An arginine near the N-terminus marked one side of the site on the target, a bacterial YgiT-type zinc finger domain-containing protein. The rest of the site spread across several strands and a helix, and the binder was an antibody Fv. All structures and outcomes here were computed, and no affinity was measured.

Target sequence: MRNYPVESFEERMINYTVEVDGQLYLIEHVPARVCLETGEQLFSLETVERIQDIIDRQPCPNRIMETPVYDFAA

Starting Fv: VH: EVQLVQSGAEVKKPGSSVKVSCKASGGSLSTLLISWVRQAPGQGLEWMGVILTLIDYLDYAQKFQGRVTITADESTSTAYMELSSLRSEDTAVYYCARSDLRKGTSGLDYWGQGTLVTVSS VL: NFMLTQPHSVSESPGKTVTISCTRSSGSIGSIYIQWYQQRPGSAPTTVIYRGSKRPSGVPDRFSGSIDSSSNSASLTISGLKTEDEADYYCQSLEEFLFRSVFGGGTKLTVL

The two are predicted to dock like this:
């Protein structure tokens, strides 16, 4: 069970990357609480709902980023 | 609307384990905050744990820490709850229930039909 | 951690109004989301109130929820009681960042 005192966390804006149904999403400036001791990132219910809303609606992206892809055998 | 269908009733001996499945139909598991809740005969609802695969979130009630394992299989849209070292007081109906992130609710707005687990010698 | 305390039972006549309380033992009731569930015998619970006062589609407006900061409690109010309202009622909280749930002990409503 996770039991963190409030003062163990720092509020940050992070870049969040997720793969859903084979599609990668990069969502910038996501508010999170980051545990100072473990680095664990916690998101509010509102933030998670917002992330899912972006994935569902697939709005016009601010930009498209090309990223290198490597095979492990390379 | 996403529905939750659970595996069938089980009879178990003390000391064994049970694994209950919860299949989300009509949608992706990743959009659902899935909670596991049990109810012993004549008793109230008791929260066991929660999984949200979108953000790799998993947590357990302290009472069950060390005995419960909650997992999810995205490819089959199925969540699982496994309870080990079973005792007679673990006899209960086990529910999976969801909060749908797309609907902006904080409540468990759909419940599976429940899975009766009976622990007896 | 905290507890949610409900009365064990309440009763009232058809057509009347009943209120079921849900008191938080520590920490502010206003800092968590409170839900109410109705459970009839042999059935899974169903939501009648979420986020303190909101009704899901299909729940009659005679079901209402409120938050009282001074008593540190939430309330479910059912007006115009019908015999089909006879059920167990549970309050439940959800923490904002940890997504943990706490259930109240449940209240048996009898409609006489």
């Amino acid at each position: 069970m996770r039991n963190y005192p409030v003062e163990s966390f720092e509020e940050r804006m992070i870049n969040y990357t997720v793969e859903v149904d084979g599609q990668l999403y990069l969502i910038e400036h996501v508010p999170a609480r980051v545990c100072l001791e473990t680095g664990e990132q916690l998101f509010s219910l509102e933030t998670v709902e917002r992330i899912q809303d972006i994935i569902d609606r697939q709005p016009c992206p601010n930009r498209i980023m090309e990223t290198p892809v490597y095979d492990f055998a390379a | 609307e996403v529905q939750l269908v659970q595996s069938g009733a089980e009879v178990k001996k003390p000391g064994s384990s049970v694994k209950v499945s919860c299949k989300a139909s009509g949608g992706s598991l990743s959009t659902l905050l899935i909670s596991w809740v049990r109810q012993a005969p004549g008793q109230g609802l008791e929260w066991m744990g929660v999984i949200l695969t979108l953000i790799d979130y998993l947590d357990y009630a302290q009472k069950f820490q060390g005995r419960v394992t909650i997992t999810a299989d995205e490819s089959t849209s199925t969540a699982y709850m496994e309870l080990s070292s079973l005792r007679s007081e673990d006899t209960a109906v086990y529910y999976c229930a969801r909060s749908d992130l797309r609907k902006g609710t904080s409540g468990l707005d759909y419940w599976g039909q429940g899975t009766l687990v009976t622990v007896s010698s | 951690n905290f507890m949610l305390t409900q009365p064990h039972s309440v009763s009232e006549s058809p057509g009347k109004t009943v209120t079921i309380s849900c008191t938080r033992s520590s920490g502010s009731i206003g800092s968590i989301y409170i839900q109410w569930y109705q459970q009839r015998p042999g059935s899974a619970p169903t939501t009648v109130i979420y986020r303190g006062s909101k009704r899901p589609s299909g729940v009659p407006d005679r079901f209402s929820g409120s938050i009282d900061s001074s008593s540190n409690s939430a309330s479910l109010t059912i007006s115009g009681l019908k015999t089909e309202d006879e059920a167990d009622y549970y309050c439940q909280s959800l923490e904002e960042f940890l997504f943990r749930s706490v259930f109240g002990g449940g209240t048996k409503l009898t409609v006489l």

H: and L: mark the binder's heavy and light chains, unprefixed residues belong to the target, and numbering is sequential along each chain. Each step was made from the best design so far, called the parent sequence.

Here is what the first step, H:Ile55→Met, did to this binder: it left predicted affinity about unchanged. The CDR-H2 isoleucine had rested against Tyr16, Phe43 and Val48. Methionine kept all three and reached Ile51, suggesting that this hydrophobic patch accepted a longer, flexible side chain without rewarding it. Isoleucine stayed.

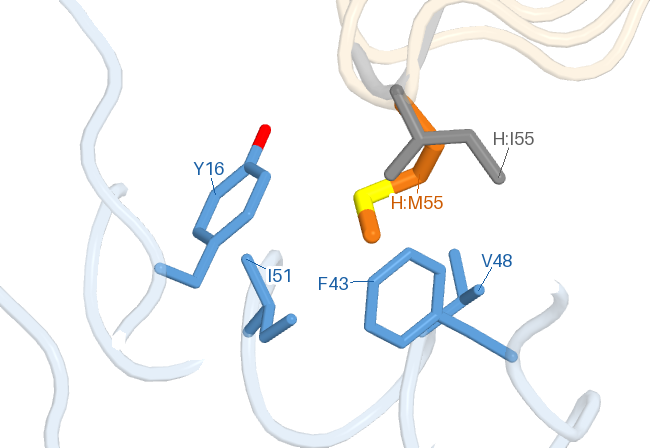
H:Ile55→Met beside Tyr16, Phe43, Val48 and Ile51, with the old side chain gray, the new one orange and target residues blue. Dashes in these pictures mark polar contacts in a single prediction; some don't hold up in repeat predictions, and the text doesn't count them.

Against the target, the H:Ile55→Ala/H:Arg102→Tyr form performed far worse in prediction than the parent sequence and was dropped. No reliable binding pose emerged. Alanine may have left the hydrophobic patch uncovered, while tyrosine removed a CDR-H3 positive charge that had grazed Gln52 and Asp56. The two effects could not be separated.

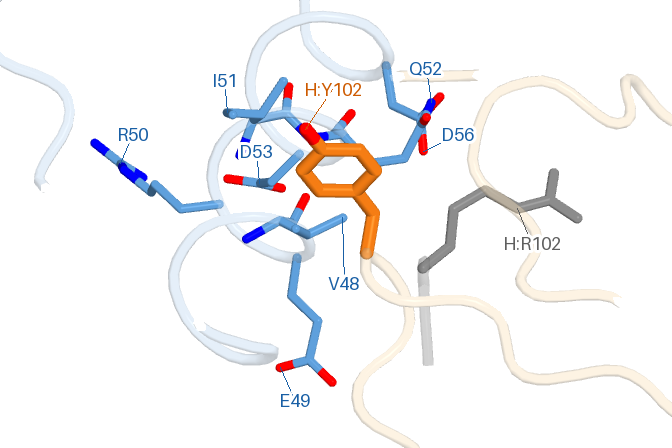
H:Arg102→Tyr near Gln52 and Asp56, overlaid on the parent's pose.

L:Leu98→Thr, compared with the parent sequence, was predicted to reduce affinity sharply. This CDR-L3 leucine had lain against Leu42 on a target strand, and the variant could not be placed with confidence. Threonine, shorter and partly polar, probably made a poor partner for Leu42, and it was not adopted.

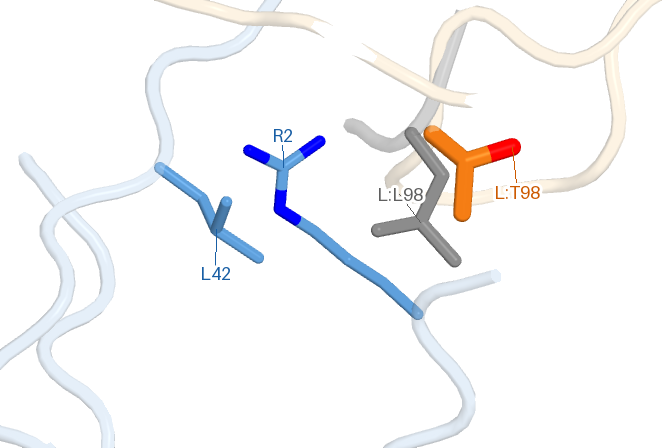
L:Leu98→Thr near Arg2 and Leu42, overlaid on the parent's pose.

Relative to the parent sequence, H:Leu58→Ile was predicted to bind better, and it was carried forward. Both residues made a backbone hydrogen bond to Arg2. Nearby, H:Leu52 gained contact with Val48 while H:Ile55 lost Phe43. The β-branched side chain may have adjusted how CDR-H2 sat, but the contacts did not clearly explain the gain.

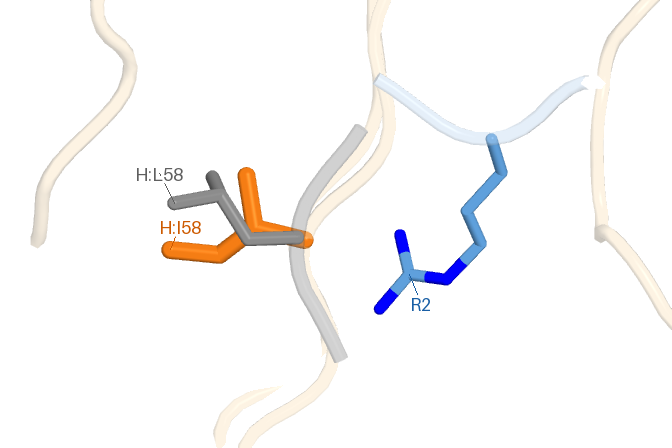
H:Leu58→Ile beside Arg2.

What L:Leu98→Gln did to the binder was to lower its predicted affinity greatly. The modelled complex became uncertain, and leucine was retained. Glutamine has the reach that threonine lacks, so the two results together suggested that Leu42 needed a nonpolar partner and that length alone was insufficient.

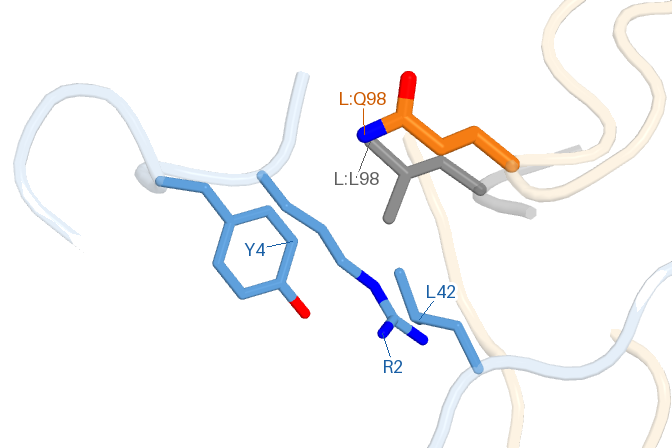
L:Leu98→Gln with Arg2, Tyr4 and Leu42.

The H:Arg102→Tyr/L:Leu94→Thr form was computed to perform far worse against the target than the parent sequence, and it was set aside without a dependable pose. In the parent, H:Arg102 now formed a salt bridge with Asp56, while L:Leu94 only brushed Leu45. Losing the charge pair was a plausible cause, though the tyrosine was not tested alone.

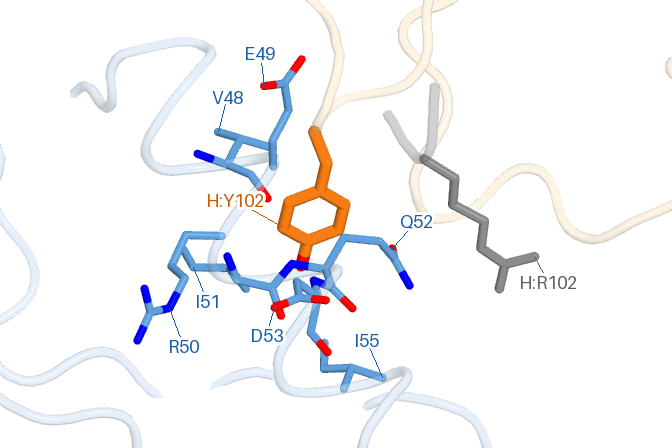
H:Arg102→Tyr near Glu49, Gln52 and Asp53, superposed on the parent's pose.

H:Leu54→Lys, set against the parent sequence, was predicted to weaken binding severely and was not kept. The leucine had sat loosely among mostly hydrophobic target residues, including Val18, Val20, Ile51 and Ile55. The variant had no trustworthy placement, perhaps because this surface offered nothing to compensate a buried positive charge.

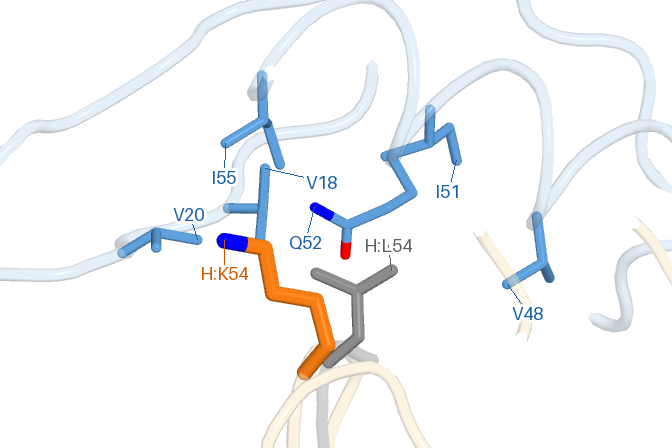
H:Leu54→Lys near the target's Val18, Val20, Ile51 and Ile55, overlaid on the parent's pose.

Relative to the parent sequence, H:Asp59→Glu/L:Arg100→Lys was expected to bind worse, so neither replacement was retained. Both conserved charge around Arg2. Glutamate kept the salt bridge but lost aspartate's close packing, and lysine lost the hydrogen bond that L:Arg100 had made to the Arg2 backbone. Side-chain geometry therefore seemed to matter here as well as charge.

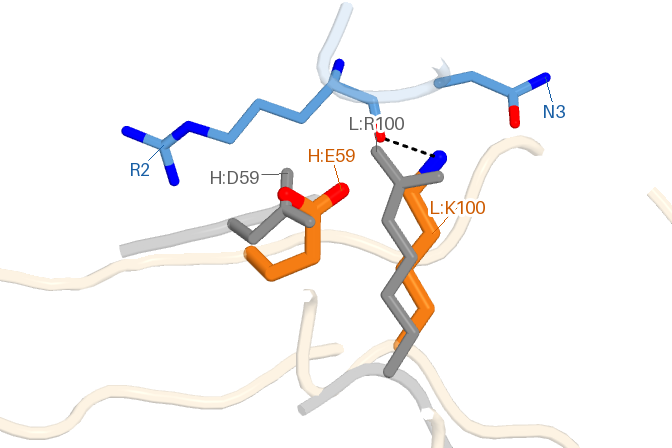
H:Asp59→Glu/L:Arg100→Lys around Arg2 and Asn3.

The effect of H:Tyr57→Ile on this binder was a large fall in predicted affinity. Tyrosine had packed against Arg2, whereas isoleucine found no lasting contact, and the neighboring H:Ile58 lost its hydrogen bond to Arg2. New contacts from H:Leu54 to Tyr16 and Val18 did not compensate. A flat aromatic ring probably supported the arginine better, and tyrosine remained.

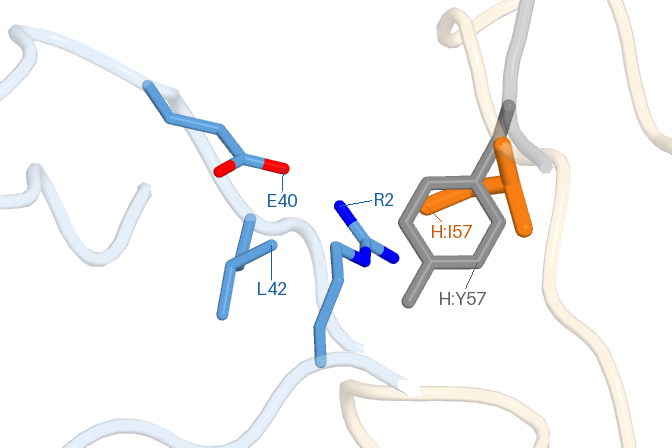
H:Tyr57→Ile with Arg2, Glu40 and Leu42.

Against the target, the H:Thr31→Ser/H:Thr105→Phe form was predicted to outperform the parent sequence, and it became the new parent. H:Thr105 in CDR-H3 had made no consistent contact, but phenylalanine lay against Leu45 and made a backbone hydrogen bond to Glu49. L:Tyr33 also met Leu45, while serine loosened the CDR-H1 contact with Gln52. Covering the helix's leucine was the likelier source of the gain, although neither replacement was isolated.

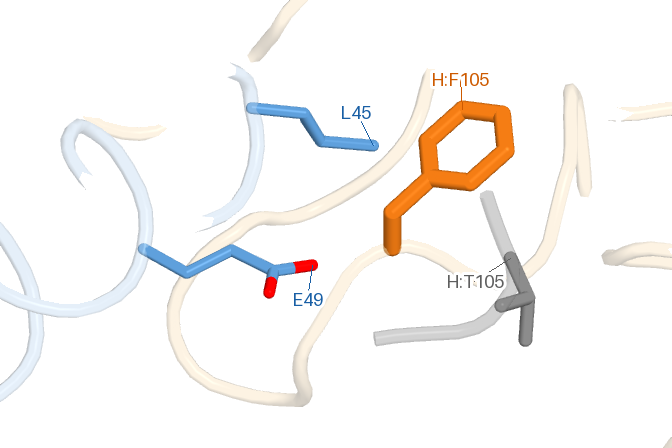
H:Thr105→Phe beside Leu45 and Glu49.

H:Leu29→Phe/L:Phe97→Tyr, compared with the parent sequence, was predicted to roughly preserve affinity and was not taken forward. Neither residue at H:29 engaged the target steadily. Tyrosine at L:97 covered Arg33, Leu42, Phe43 and Ser44 as phenylalanine had, suggesting that the ring did the work and the hydroxyl was tolerated.

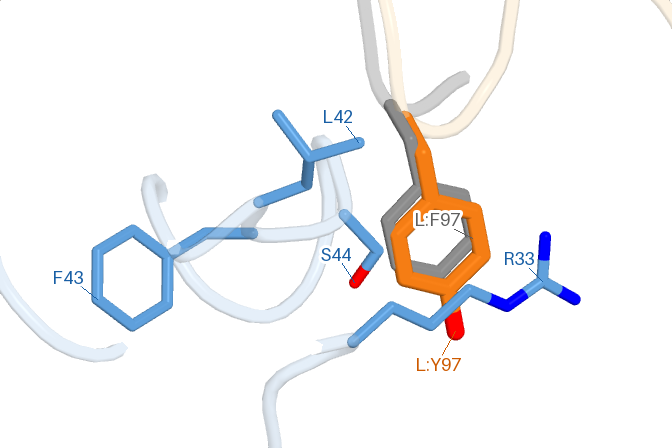
L:Phe97→Tyr with Arg33, Leu42, Phe43 and Ser44.

Relative to the parent sequence, H:Leu54→Trp/H:Ile58→Asp bound far worse in the model and was discarded. Tryptophan contacted Tyr16, Val48, Ile51 and Gln52, and aspartate kept the backbone bond to Arg2. However, H:Ile55 lost Phe43, H:Leu101 lost Gln52 and L:Phe99 lost Ser44. The bulky ring may have displaced its neighbors, or the new charge may have unsettled CDR-H2.

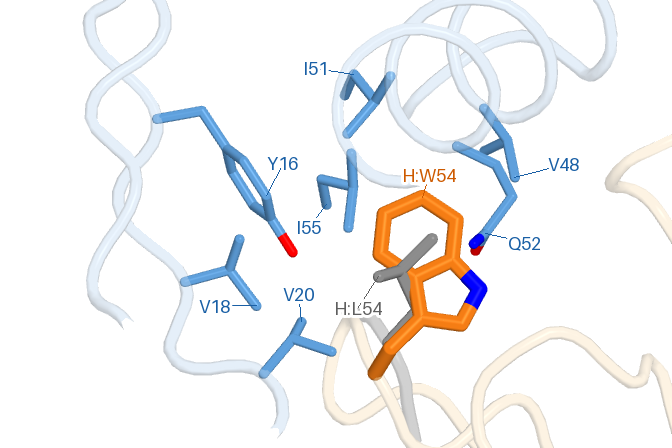
H:Leu54→Trp among Tyr16, Val48, Ile51 and Gln52.

Here is what L:Tyr33→Leu/L:Glu96→Asn did: it lowered predicted affinity steeply, leaving the parent sequence in place. The tyrosine had leaned on Leu45, while the glutamate had touched Ser44 and shared a backbone-to-backbone hydrogen bond with Leu45. Both replacements thus affected the start of the helix, but without a credible pose, neither the lost ring nor the lost charge could be singled out.

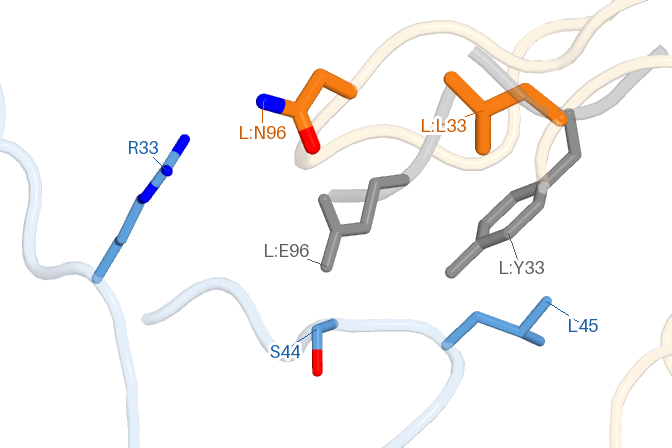
L:Tyr33→Leu/L:Glu96→Asn near Arg33, Ser44 and Leu45, superposed on the parent's pose.

Against the target, the H:Ile55→Gly form fared far worse in prediction than the parent sequence and was rejected. It removed the side chain covering Tyr16, Phe43 and Val48, and no convincing complex remained. Given the tolerance of methionine, this pointed to a need for hydrophobic bulk, though glycine may also have loosened the loop.

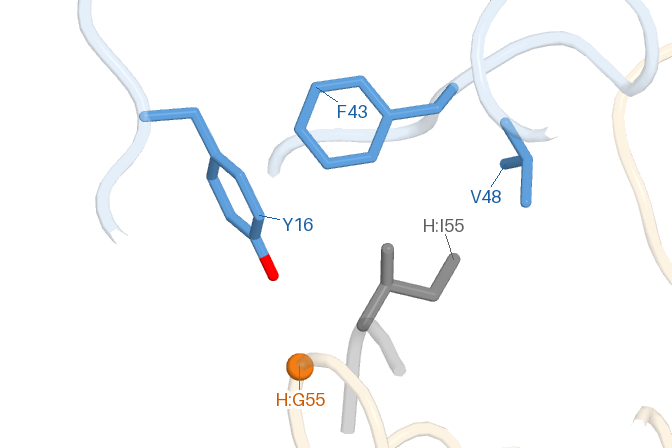
H:Ile55→Gly near Tyr16, Phe43 and Val48, overlaid on the parent's pose.

L:Phe99→Trp, compared with the parent sequence, was predicted to leave affinity much the same. Either ring rested on Ser44, Leu45 and Val48, with some rearrangement of neighboring CDR-L3 hydrogen bonds. There appeared to be room for a larger aromatic but no advantage in it, so phenylalanine stayed.

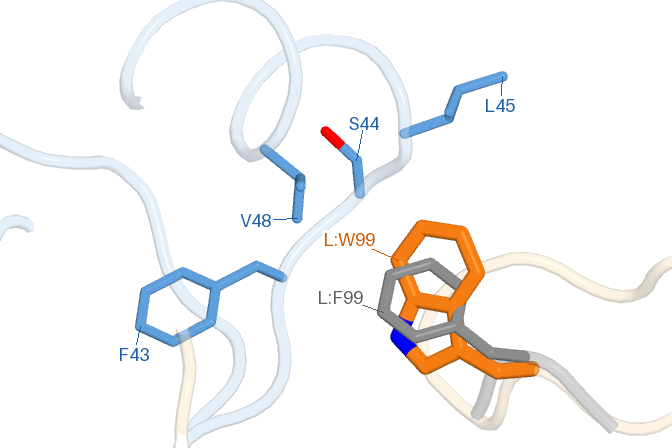
L:Phe99→Trp with Phe43, Ser44, Leu45 and Val48.

Relative to the parent sequence, L:Glu96→Asp was expected to bind better, and it was adopted. Contact with Ser44 persisted, but the hydrogen bond to the Leu45 backbone now came from the side chain instead of the binder's backbone. H:Leu52 also regained Val48. The shorter acid probably placed its carboxylate well at the start of the helix, where backbone amides often lack partners.

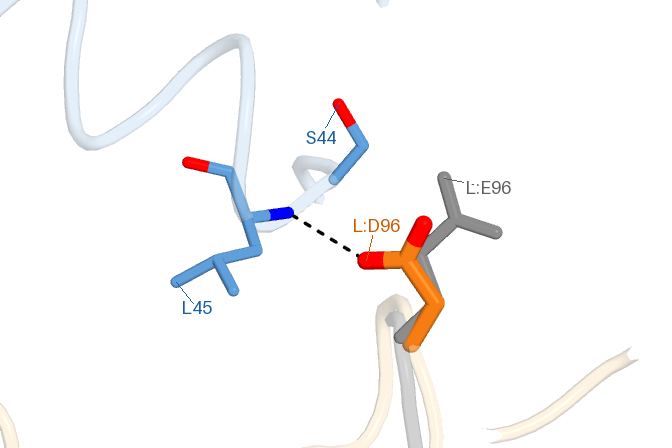
L:Glu96→Asp beside Ser44 and Leu45.

What H:Tyr57→Asn/H:Leu101→Asp did to this binder was to cut its predicted affinity heavily. The variant had no well-defined pose and was dropped. This step removed the ring beside Arg2 and put a charge where leucine had packed against Gln52. The earlier isoleucine result made the lost ring a likely contributor, without clearing the aspartate.

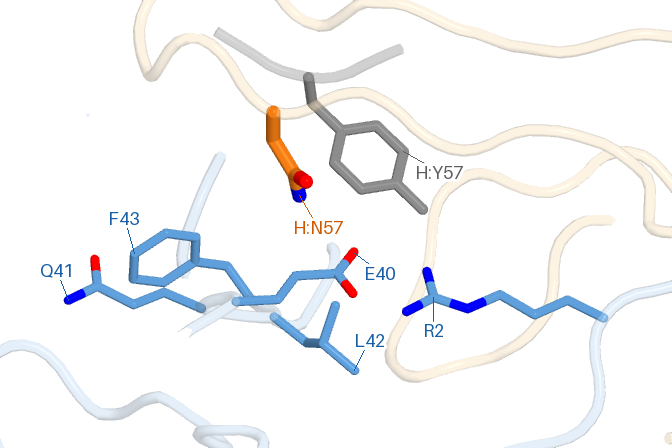
H:Tyr57→Asn with Arg2, Glu40 and Leu42.

The H:Leu52→Tyr/L:Arg51→Glu form was computed to perform far worse against the target than the parent sequence and was not kept. Tyrosine held on to Val48 and added a hydrogen bond to Gln52, but the charge reversal in CDR-L2 removed the salt bridge to Glu49. That loss, perhaps with repulsion between the acids, was the likelier cause, though a cost from tyrosine could not be excluded.

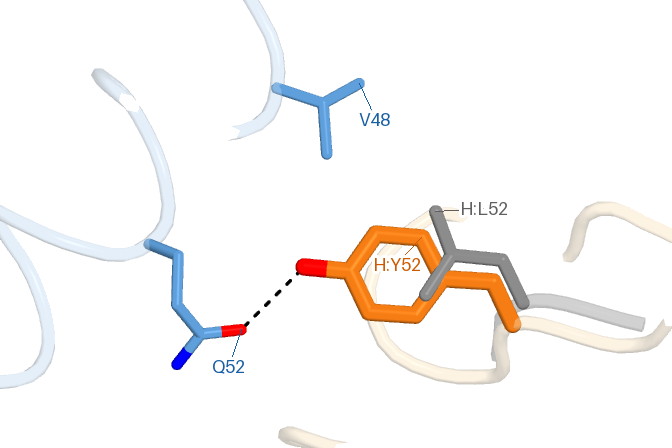
H:Leu52→Tyr beside Val48 and Gln52.

The best design overall carried H:Thr31→Ser/H:Leu58→Ile/H:Thr105→Phe/L:Glu96→Asp. It ranked far above the start in predicted binding, and its interface was modelled with confidence.

Final Fv: VH: EVQLVQSGAEVKKPGSSVKVSCKASGGSLSSLLISWVRQAPGQGLEWMGVILTLIDYIDYAQKFQGRVTITADESTSTAYMELSSLRSEDTAVYYCARSDLRKGFSGLDYWGQGTLVTVSS VL: NFMLTQPHSVSESPGKTVTISCTRSSGSIGSIYIQWYQQRPGSAPTTVIYRGSKRPSGVPDRFSGSIDSSSNSASLTISGLKTEDEADYYCQSLEDFLFRSVFGGGTKLTVL

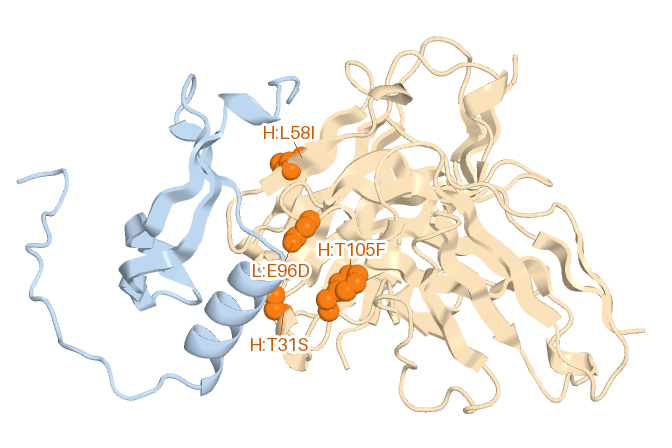
The final complex, with the target pale blue, the binder pale orange and side chains that differ from the start as orange spheres.

Taken together, the predictions favored a nonpolar center, with isoleucine or methionine at H:55 over Tyr16 and Phe43, leucine at H:54 near Ile51, and leucine at L:98 against Leu42. Aromatic rings at L:97 and L:99 covered the stretch from Leu42 to Val48, with some freedom in the choice of ring. At the start of the helix, the preferred design surrounded Leu45 with H:Phe105 and L:Tyr33 and offered its backbone the short acid L:Asp96.

Around that center, the predictions favored holding Arg2 with the ring of H:Tyr57, the backbone of H:Ile58 and the side chains of H:Asp59 and L:Arg100. They also favored keeping L:Arg51 opposite Glu49 and H:Arg102 near Asp56, although the evidence for these charged side chains came only from paired replacements. The clearest things to avoid were polar side chains at L:98, a positive charge at H:54, loss of bulk at H:55 and loss of the ring at H:57.